# Reading side-chain changes in a minibinder for the biofilm growth-associated repressor

The target is the biofilm growth-associated repressor from Planctomycetota.

Target sequence: MSTTTIEQSPNDMADTGRPLKQADMEALGQAAECLRTLAHPVRIRMVQLLLHNRYTVGELAEDCGVLENVASEHLRLMQRCGFFTSERDGRRVYYRVAEPHLERMLDCIEGRFQPDC

Starting binder sequence: SITQRDIAIALNHLFLLMIGKHMPGFIPPGLDWENMSPEELIKAMREKNRDDPELRDLFQRLLDLHRRAEAGDQNTVEEDLEVQERILIAMARQ

Here is the predicted structure of the unmutated complex.
């Protein structure tokens, strides 16, 4: 048999090049820090509202019964955690839910939020 | 009105969903994870980790806390968060 050329260059960087466990644990750790953010009734109320429509900070503040600067602080925390996102439409900034798992979470407890007459 | 029990149930549900999102190899295969109840998710994690006594016992604690919240206990949120943190630490050791 003649000479054999060995040229194998597996492209591991395409799908699994980074340390998957460490990066996944860091992302999960960040998510767990953000769960503490959700341990607040105003922030849960904001999730409830934003699952069905977009709103400005002023509209959220009014519905939640808080000052606008308080609502802004809640929104910044939720946005930093990736739960909410914002977009500019004209002169106004609107917020929306960005994390689809928030809907699943709320479905689990939706009946518990409905008022009794 | 959103109660402390509602917050506790929501936090545990989202925690379990986030495990599936960020650590999909850690959840049992073949389950419809995103459509399962929090109790079902916790039980599945306890069973998946039955050979790791620390994780198994932590998921049992979480299940007990969840059942207390379902029964109306308004005072589990801080314990829920503590147990979740311990679960993450134990997962990081594997």
């Amino acid at each position: 048999m003649s000479t054999t050329t060995i040229e194998q260059s597996p492209n591991d960087m395409a799908d699994t090049g980074r340390p998957l466990k460490q990066a996944d644990m860091e992302a999960l750790g960040q998510a767990a820090e953000c769960l503490r953010t959700l341990a607040h009734p105003v922030r849960i109320r904001m999730v409830q509202l934003l699952l069905h429509n977009r709103y400005t900070v002023g509209e959220l503040a009014e519905d939640c019964g808080v000052l606008e600067n308080v609502a802004s602080e809640h929104l910044r925390l939720m946005q930093r955690c990736g739960f909410f996102t914002s977009e500019r439409d004209g002169r106004r900034v609107y917020y929306r839910v960005a994390e689809p798992h928030l809907e699943r979470m709320l479905d689990c407890i939706e009946g518990r939020f409905q008022p009794d007459c | 009105s959103i109660t402390q029990r509602d917050i506790a149930i929501a936090l545990n549900h989202l925690f379990l969903l986030m495990i599936g999102k960020h650590m999909p190899g850690f959840i049992p295969p073949g389950l419809d994870w995103e459509n399962m109840s929090p109790e079902e998710l916790i039980k599945a994690m306890r069973e998946k980790n039955r050979d790791d006594p620390e994780l198994r016992d932590l998921f049992q604690r979480l299940l007990d806390l969840h059942r207390r919240a379902e029964a109306g206990d308004q005072n589990t949120v801080e314990e829920d968060l503590e147990v979740q943190e311990r679960i993450l630490i134990a997962m990081a050791r594997q």

All structures and binding outcomes here are computed predictions, not measurements.

## E85D

What happens when the binder's Glu85, in helix 4, is shortened to aspartate? Predicted affinity decreases sharply from the starting design, which remains the baseline. Glu85 only grazes the target's Arg36, yet the candidate has no reliable placement. So slight a contact does not explain the loss, though aspartate's lower helix propensity may contribute.

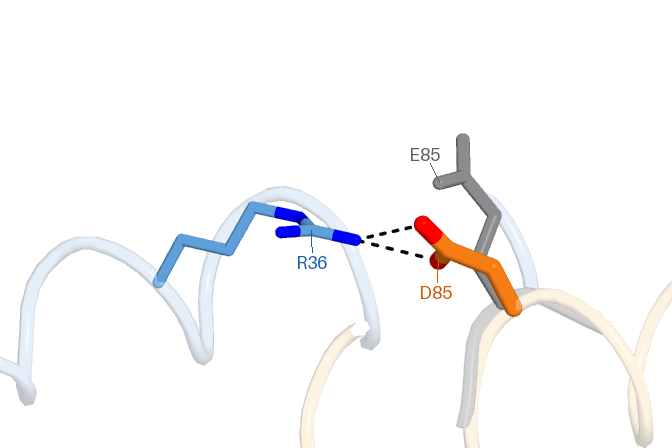
E85D beside the target's Arg36, with the old side chain gray, the new one orange and target residues blue. Each close-up shows one of several predicted models, with close polar atoms joined by dashes; the text goes by what most predictions agree on, which may be fewer bonds.

## E34T+L81E

Does the binder benefit from threonine at loop position 34 and glutamate at position 81 in helix 4? This candidate ranks far worse. In the baseline, Glu34 hydrogen-bonds to the target's His101 and Leu81 lies against its Arg36. With both replaced, no convincing complex forms, and either change could be responsible.

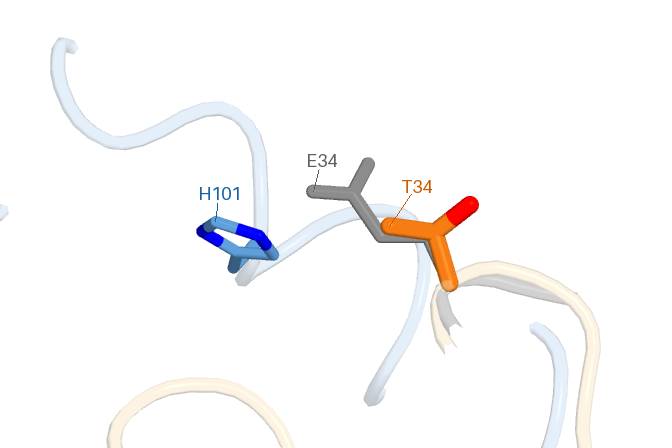
E34T near the target's His101, with the candidate laid onto the baseline pose.

## V77W

What does tryptophan do in place of Val77 in the binder's helix 4? The candidate is predicted to bind much more weakly. Valine just brushes the target's Ala39, while tryptophan leaves the binding mode uncertain. There may be too little room for its rings.

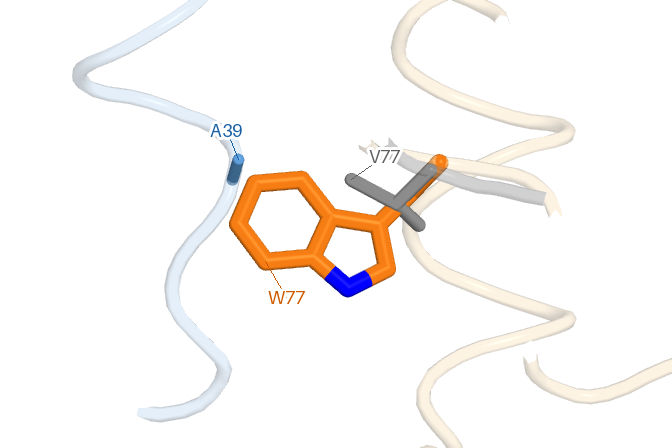
V77W overlaid on the baseline pose, near the target's Ala39.

## F15L+L17A

How do smaller side chains fare at positions 15 and 17 of the binder's helix 1? Predicted affinity falls a long way. Phe15 rests on the target's Leu35, which Leu15 hardly reaches. Leu17 spans the target's His101 and Arg104, whereas Ala17 keeps only His101. The binder shifts, and its Leu14 leaves the target's His101, Leu102 and Met105. Lost hydrophobic bulk is a plausible cause, though the changes cannot be separated.

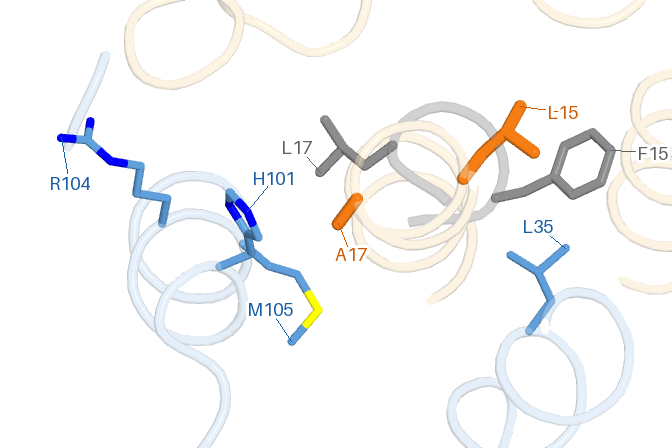
F15L+L17A with the target's Leu35, His101, Arg104 and Met105.

## H13L+M18K

What if the binder's helix 1 gains a leucine at position 13 and a lysine at 18? The pair ranks far below the baseline. His13 ordinarily meets the target's Met105, and Met18 its Glu99 and His101, but the candidate cannot be placed with confidence. Losing the histidine ring or putting a charge where methionine packs could each be costly.

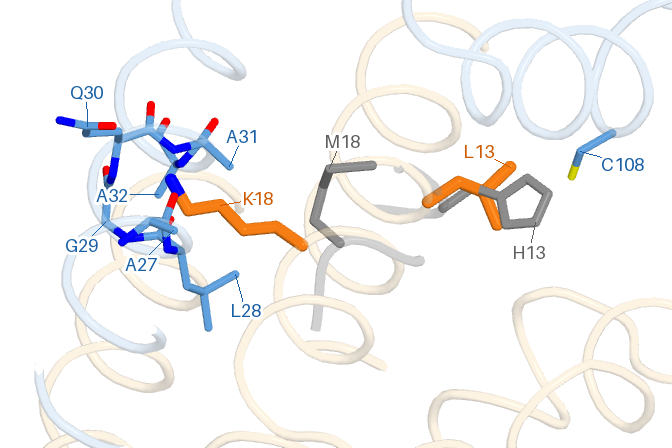
H13L+M18K laid onto the baseline pose, with the target's Ala27 through Ala32 and Cys108.

## I2M

Can methionine stand in for Ile2, in the binder's N-terminal loop? It is predicted to bind worse. Ile2 touches the target's Ile44 and Arg45; Met2 keeps Ile44 but trades Arg45 for Ile109. The binder's Asn35 also loses its hydrogen bond to the target's Arg104. Branched isoleucine may suit this surface better than the more flexible methionine.

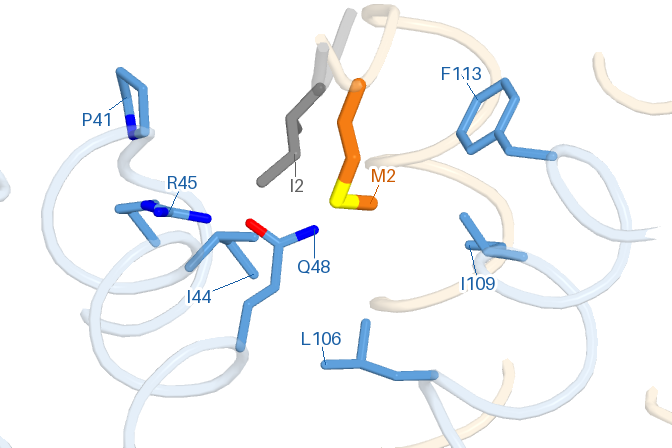
I2M among target residues including Ile44, Arg45 and Ile109.

## E70R

What follows from reversing the charge at position 70, in the binder's helix 3? Predicted affinity increases, and E70R joins the baseline. Glu70 has no lasting partner on the target, whereas Arg70 hydrogen-bonds to the backbone of the target's Pro115 and leans on its Cys117. The binder's His66 gains a hydrogen bond to the Cys117 backbone, although its Asn35 releases the target's Arg104. Arginine is long and can donate hydrogen bonds to backbone carbonyls, which probably helps it engage the target's C-terminal tail.

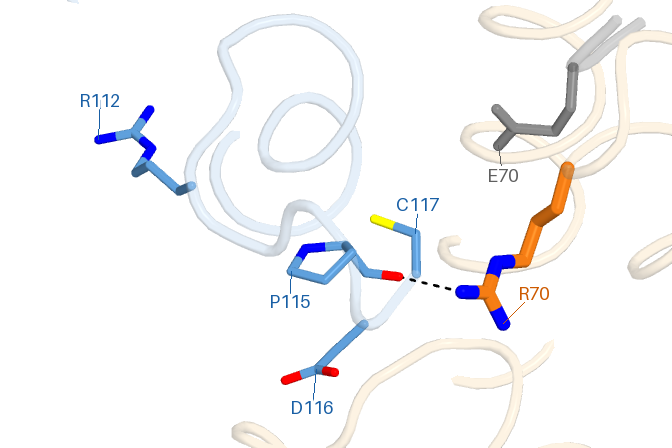
E70R with the target's Arg112, Pro115, Asp116 and Cys117.

## L17H

How does histidine compare with Leu17 in the binder's helix 1? It ranks far worse. His17 hydrogen-bonds to the target's His101 but gives up leucine's packing against Arg104. The binder moves, its Leu14 loses the target's His101 and Met105, and its Arg5 nears the like-charged target Arg112. Neither the new hydrogen bond nor a salt bridge from the binder's Asp6 to Arg112 appears to repay the disturbed packing.

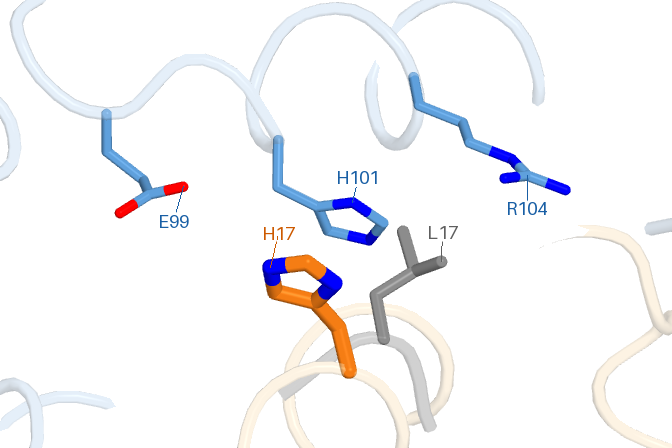
L17H with the target's Glu99, His101 and Arg104.

## L17V+R70A

What about valine at the same binder position, together with alanine at position 70 in helix 3? The candidate is predicted to bind far more weakly. Val17 reaches the target's His101 but not Arg104, Ala70 loses hold of the target's tail, and the pose changes. Both changes may matter. Valine, alanine and histidine at position 17 all lose Arg104, suggesting that leucine's shape is useful here.

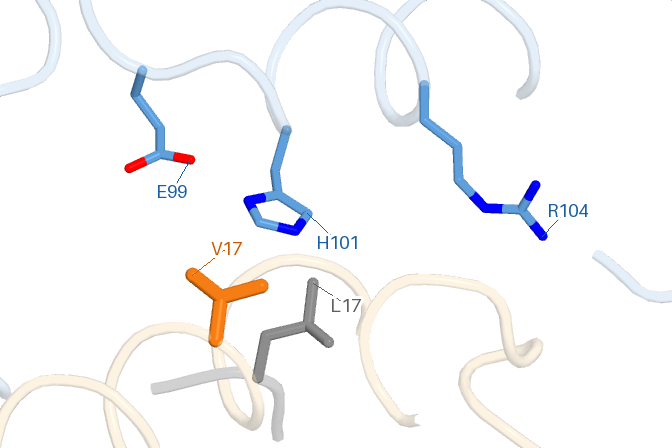
L17V with the target's Glu99, His101 and Arg104.

## W33A+M45I

Does it matter if the binder's loop residue Trp33 becomes alanine and Met45, in helix 2, becomes isoleucine? This candidate is predicted to bind more tightly, and both changes are carried forward. Neither position makes steady contact with the target before or after, so the effect seems indirect. The binder settles differently: its Glu34 packs against the target's Arg104, and both Glu34 and Asn35 gain hydrogen bonds with the target's Arg112, while some helix 1 contacts disappear. The loop may be repositioned, but neither change can be credited alone.

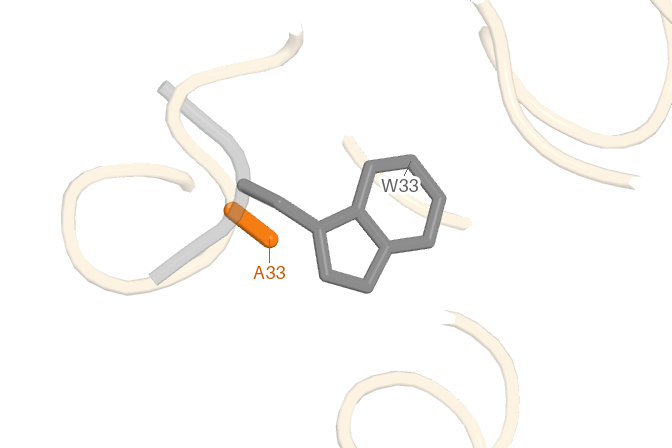
W33A with the old binder laid onto the new pose and no target residue close enough to draw.

## E34W+P38Y

How does the binder respond to aromatic rings at loop position 34 and at position 38 in helix 2? Predicted affinity drops steeply. In the baseline, Glu34 engages the target's His101, Arg104 and Arg112, while Pro38 nestles against its Cys108 and Cys117. The candidate finds no dependable pose. Crowding or the loss of glutamate's polar group could be the reason.

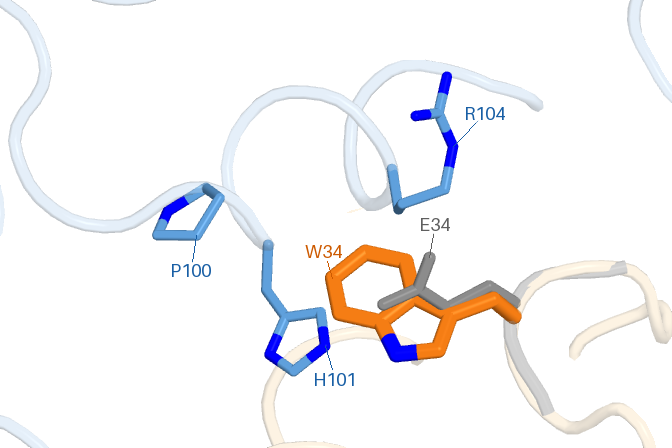
E34W overlaid on the baseline pose, with the target's Pro100, His101 and Arg104.

## F15T+P38N

What do small polar residues bring to binder positions 15, in helix 1, and 38, in helix 2? They rank much worse together. Phe15 covers the target's Leu35 and Pro38 meets its Cys108 and Cys117; without them, the binder's placement is unresolved. Threonine and asparagine likely match these nonpolar surfaces poorly, though their separate effects are unknown.

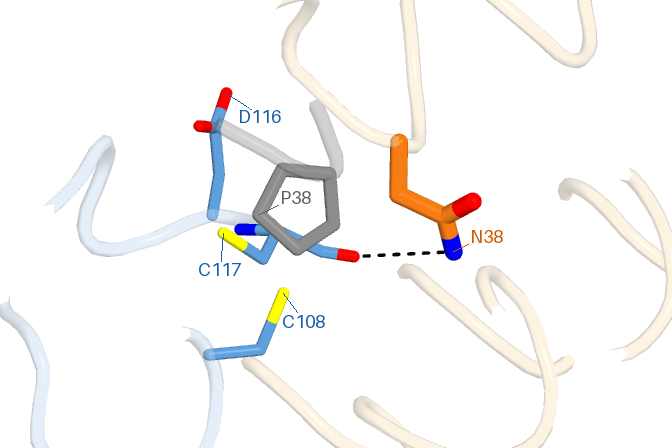
P38N with the target's Cys108, Asp116 and Cys117.

## P38W

And if the binder's Pro38 alone changes, to tryptophan? The candidate is predicted to bind far worse. Proline's packing against the target's Cys108 and Cys117 gives way to a backbone-to-backbone hydrogen bond with Asp116. The binder shifts, and its His13 loses a hydrogen bond to the target's Arg104 backbone. A need for proline's compact, rigid ring at the start of helix 2 would also fit the tyrosine and asparagine candidates.

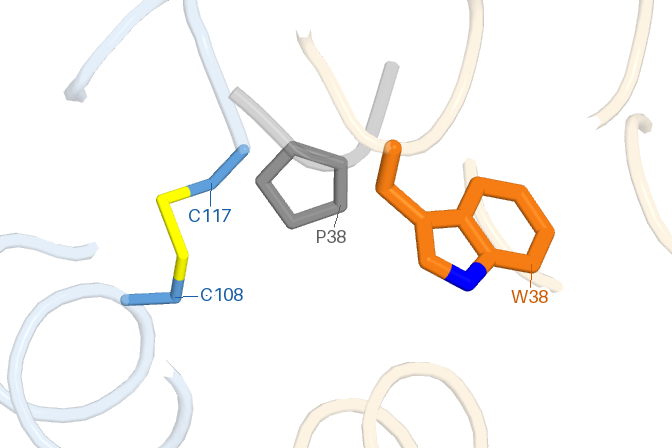
P38W with the target's Cys108 and Cys117.

## L11Y+A92M

What comes of enlarging the binder's Leu11, in helix 1, and Ala92, in helix 4? The result is a large decrease in predicted affinity. Leu11 sits among the target's Leu35, Leu38 and Ala39, and Ala92 touches its Leu28. No trustworthy pose emerges after the changes. Tyrosine's ring and hydroxyl may fit the hydrophobic patch badly, or methionine may crowd its site.

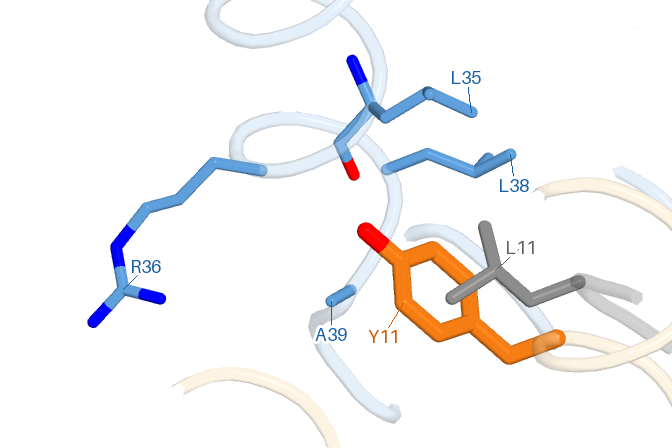
L11Y with the target's Leu35, Arg36, Leu38 and Ala39.

## E78Q+I89Y

Where do glutamine at position 78 and tyrosine at 89, both in helix 4, leave the binder? It ranks about the same, and the baseline is kept. Gln78 loses glutamate's salt bridge to the target's Arg36, but the binder's Glu85 forms one instead. Ile89 only skims the target's Leu28, while Tyr89 rests on its Met25. The gains and losses may cancel.

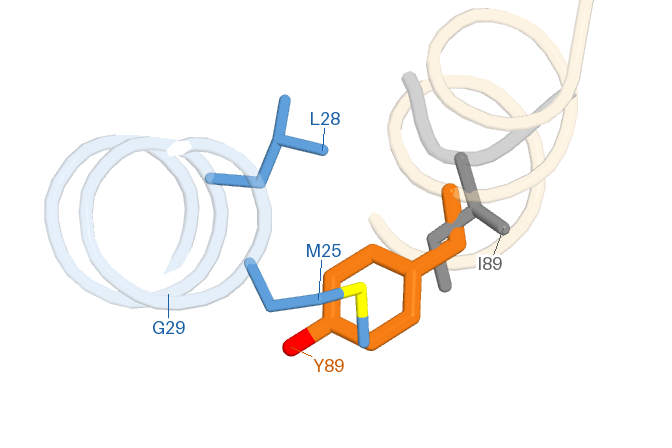
I89Y with the target's Met25, Leu28 and Gly29.

## H22A

What is the effect of trimming His22, in the binder's helix 1, to alanine? Predicted affinity is essentially unchanged, and the change is not kept. His22 makes glancing contact with the target's Thr3, and Ala22 has no steady partner. The binder's Met18 also leaves the target's Glu99 and His101, and its Lys21 loses a salt bridge to Glu99, suggesting these contacts are dispensable here.

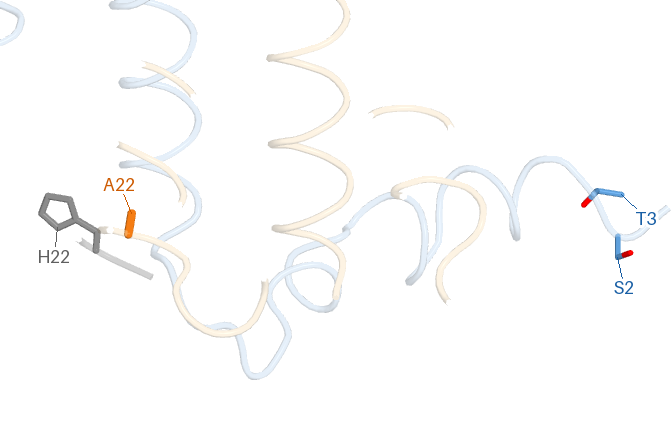
H22A with the target's Ser2 and Thr3.

## What the predictions favor

The best design carries W33A+M45I+E70R. It ranks far better than the start, and its interface is predicted with confidence.

Final binder sequence: SITQRDIAIALNHLFLLMIGKHMPGFIPPGLDAENMSPEELIKAIREKNRDDPELRDLFQRLLDLHRRARAGDQNTVEEDLEVQERILIAMARQ

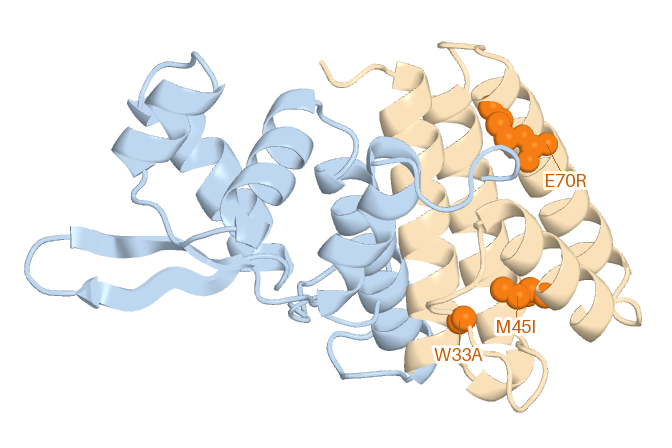
The whole final complex, with the target pale blue, the binder pale orange and side chains that differ from the start as orange spheres.

The predictions favor a largely hydrophobic face on the binder's helix 1. Ile7, Leu11 and Phe15 cover the target's stretch from Leu35 to Pro41, while Ala10, His13 and Leu14 gather around its Met105. Leucine is preferred at binder position 17, spanning the target's His101 and Arg104, and isoleucine is preferred to methionine at binder position 2.

Around this core, they favor a compact proline at binder position 38 and polar side chains that reach the target's C-terminal region. The binder's Glu34, Asn35 and His66 hydrogen-bond to the target's His101, Arg112 and Cys117 backbone, respectively. Arginine ranks above glutamate at binder position 70, although its own tail contacts are not evident in the final pose. Ala33 and Ile45 help as a pair, apparently indirectly, and a glutamate on helix 4 can partner the target's Arg36.

The predictions disfavor histidine at binder position 17, tryptophan at 38 or 77, and aspartate at 85. On the less certain evidence of paired changes, they also argue against shrinking the binder's Phe15 or Leu17, enlarging its Leu11, or replacing its Glu34.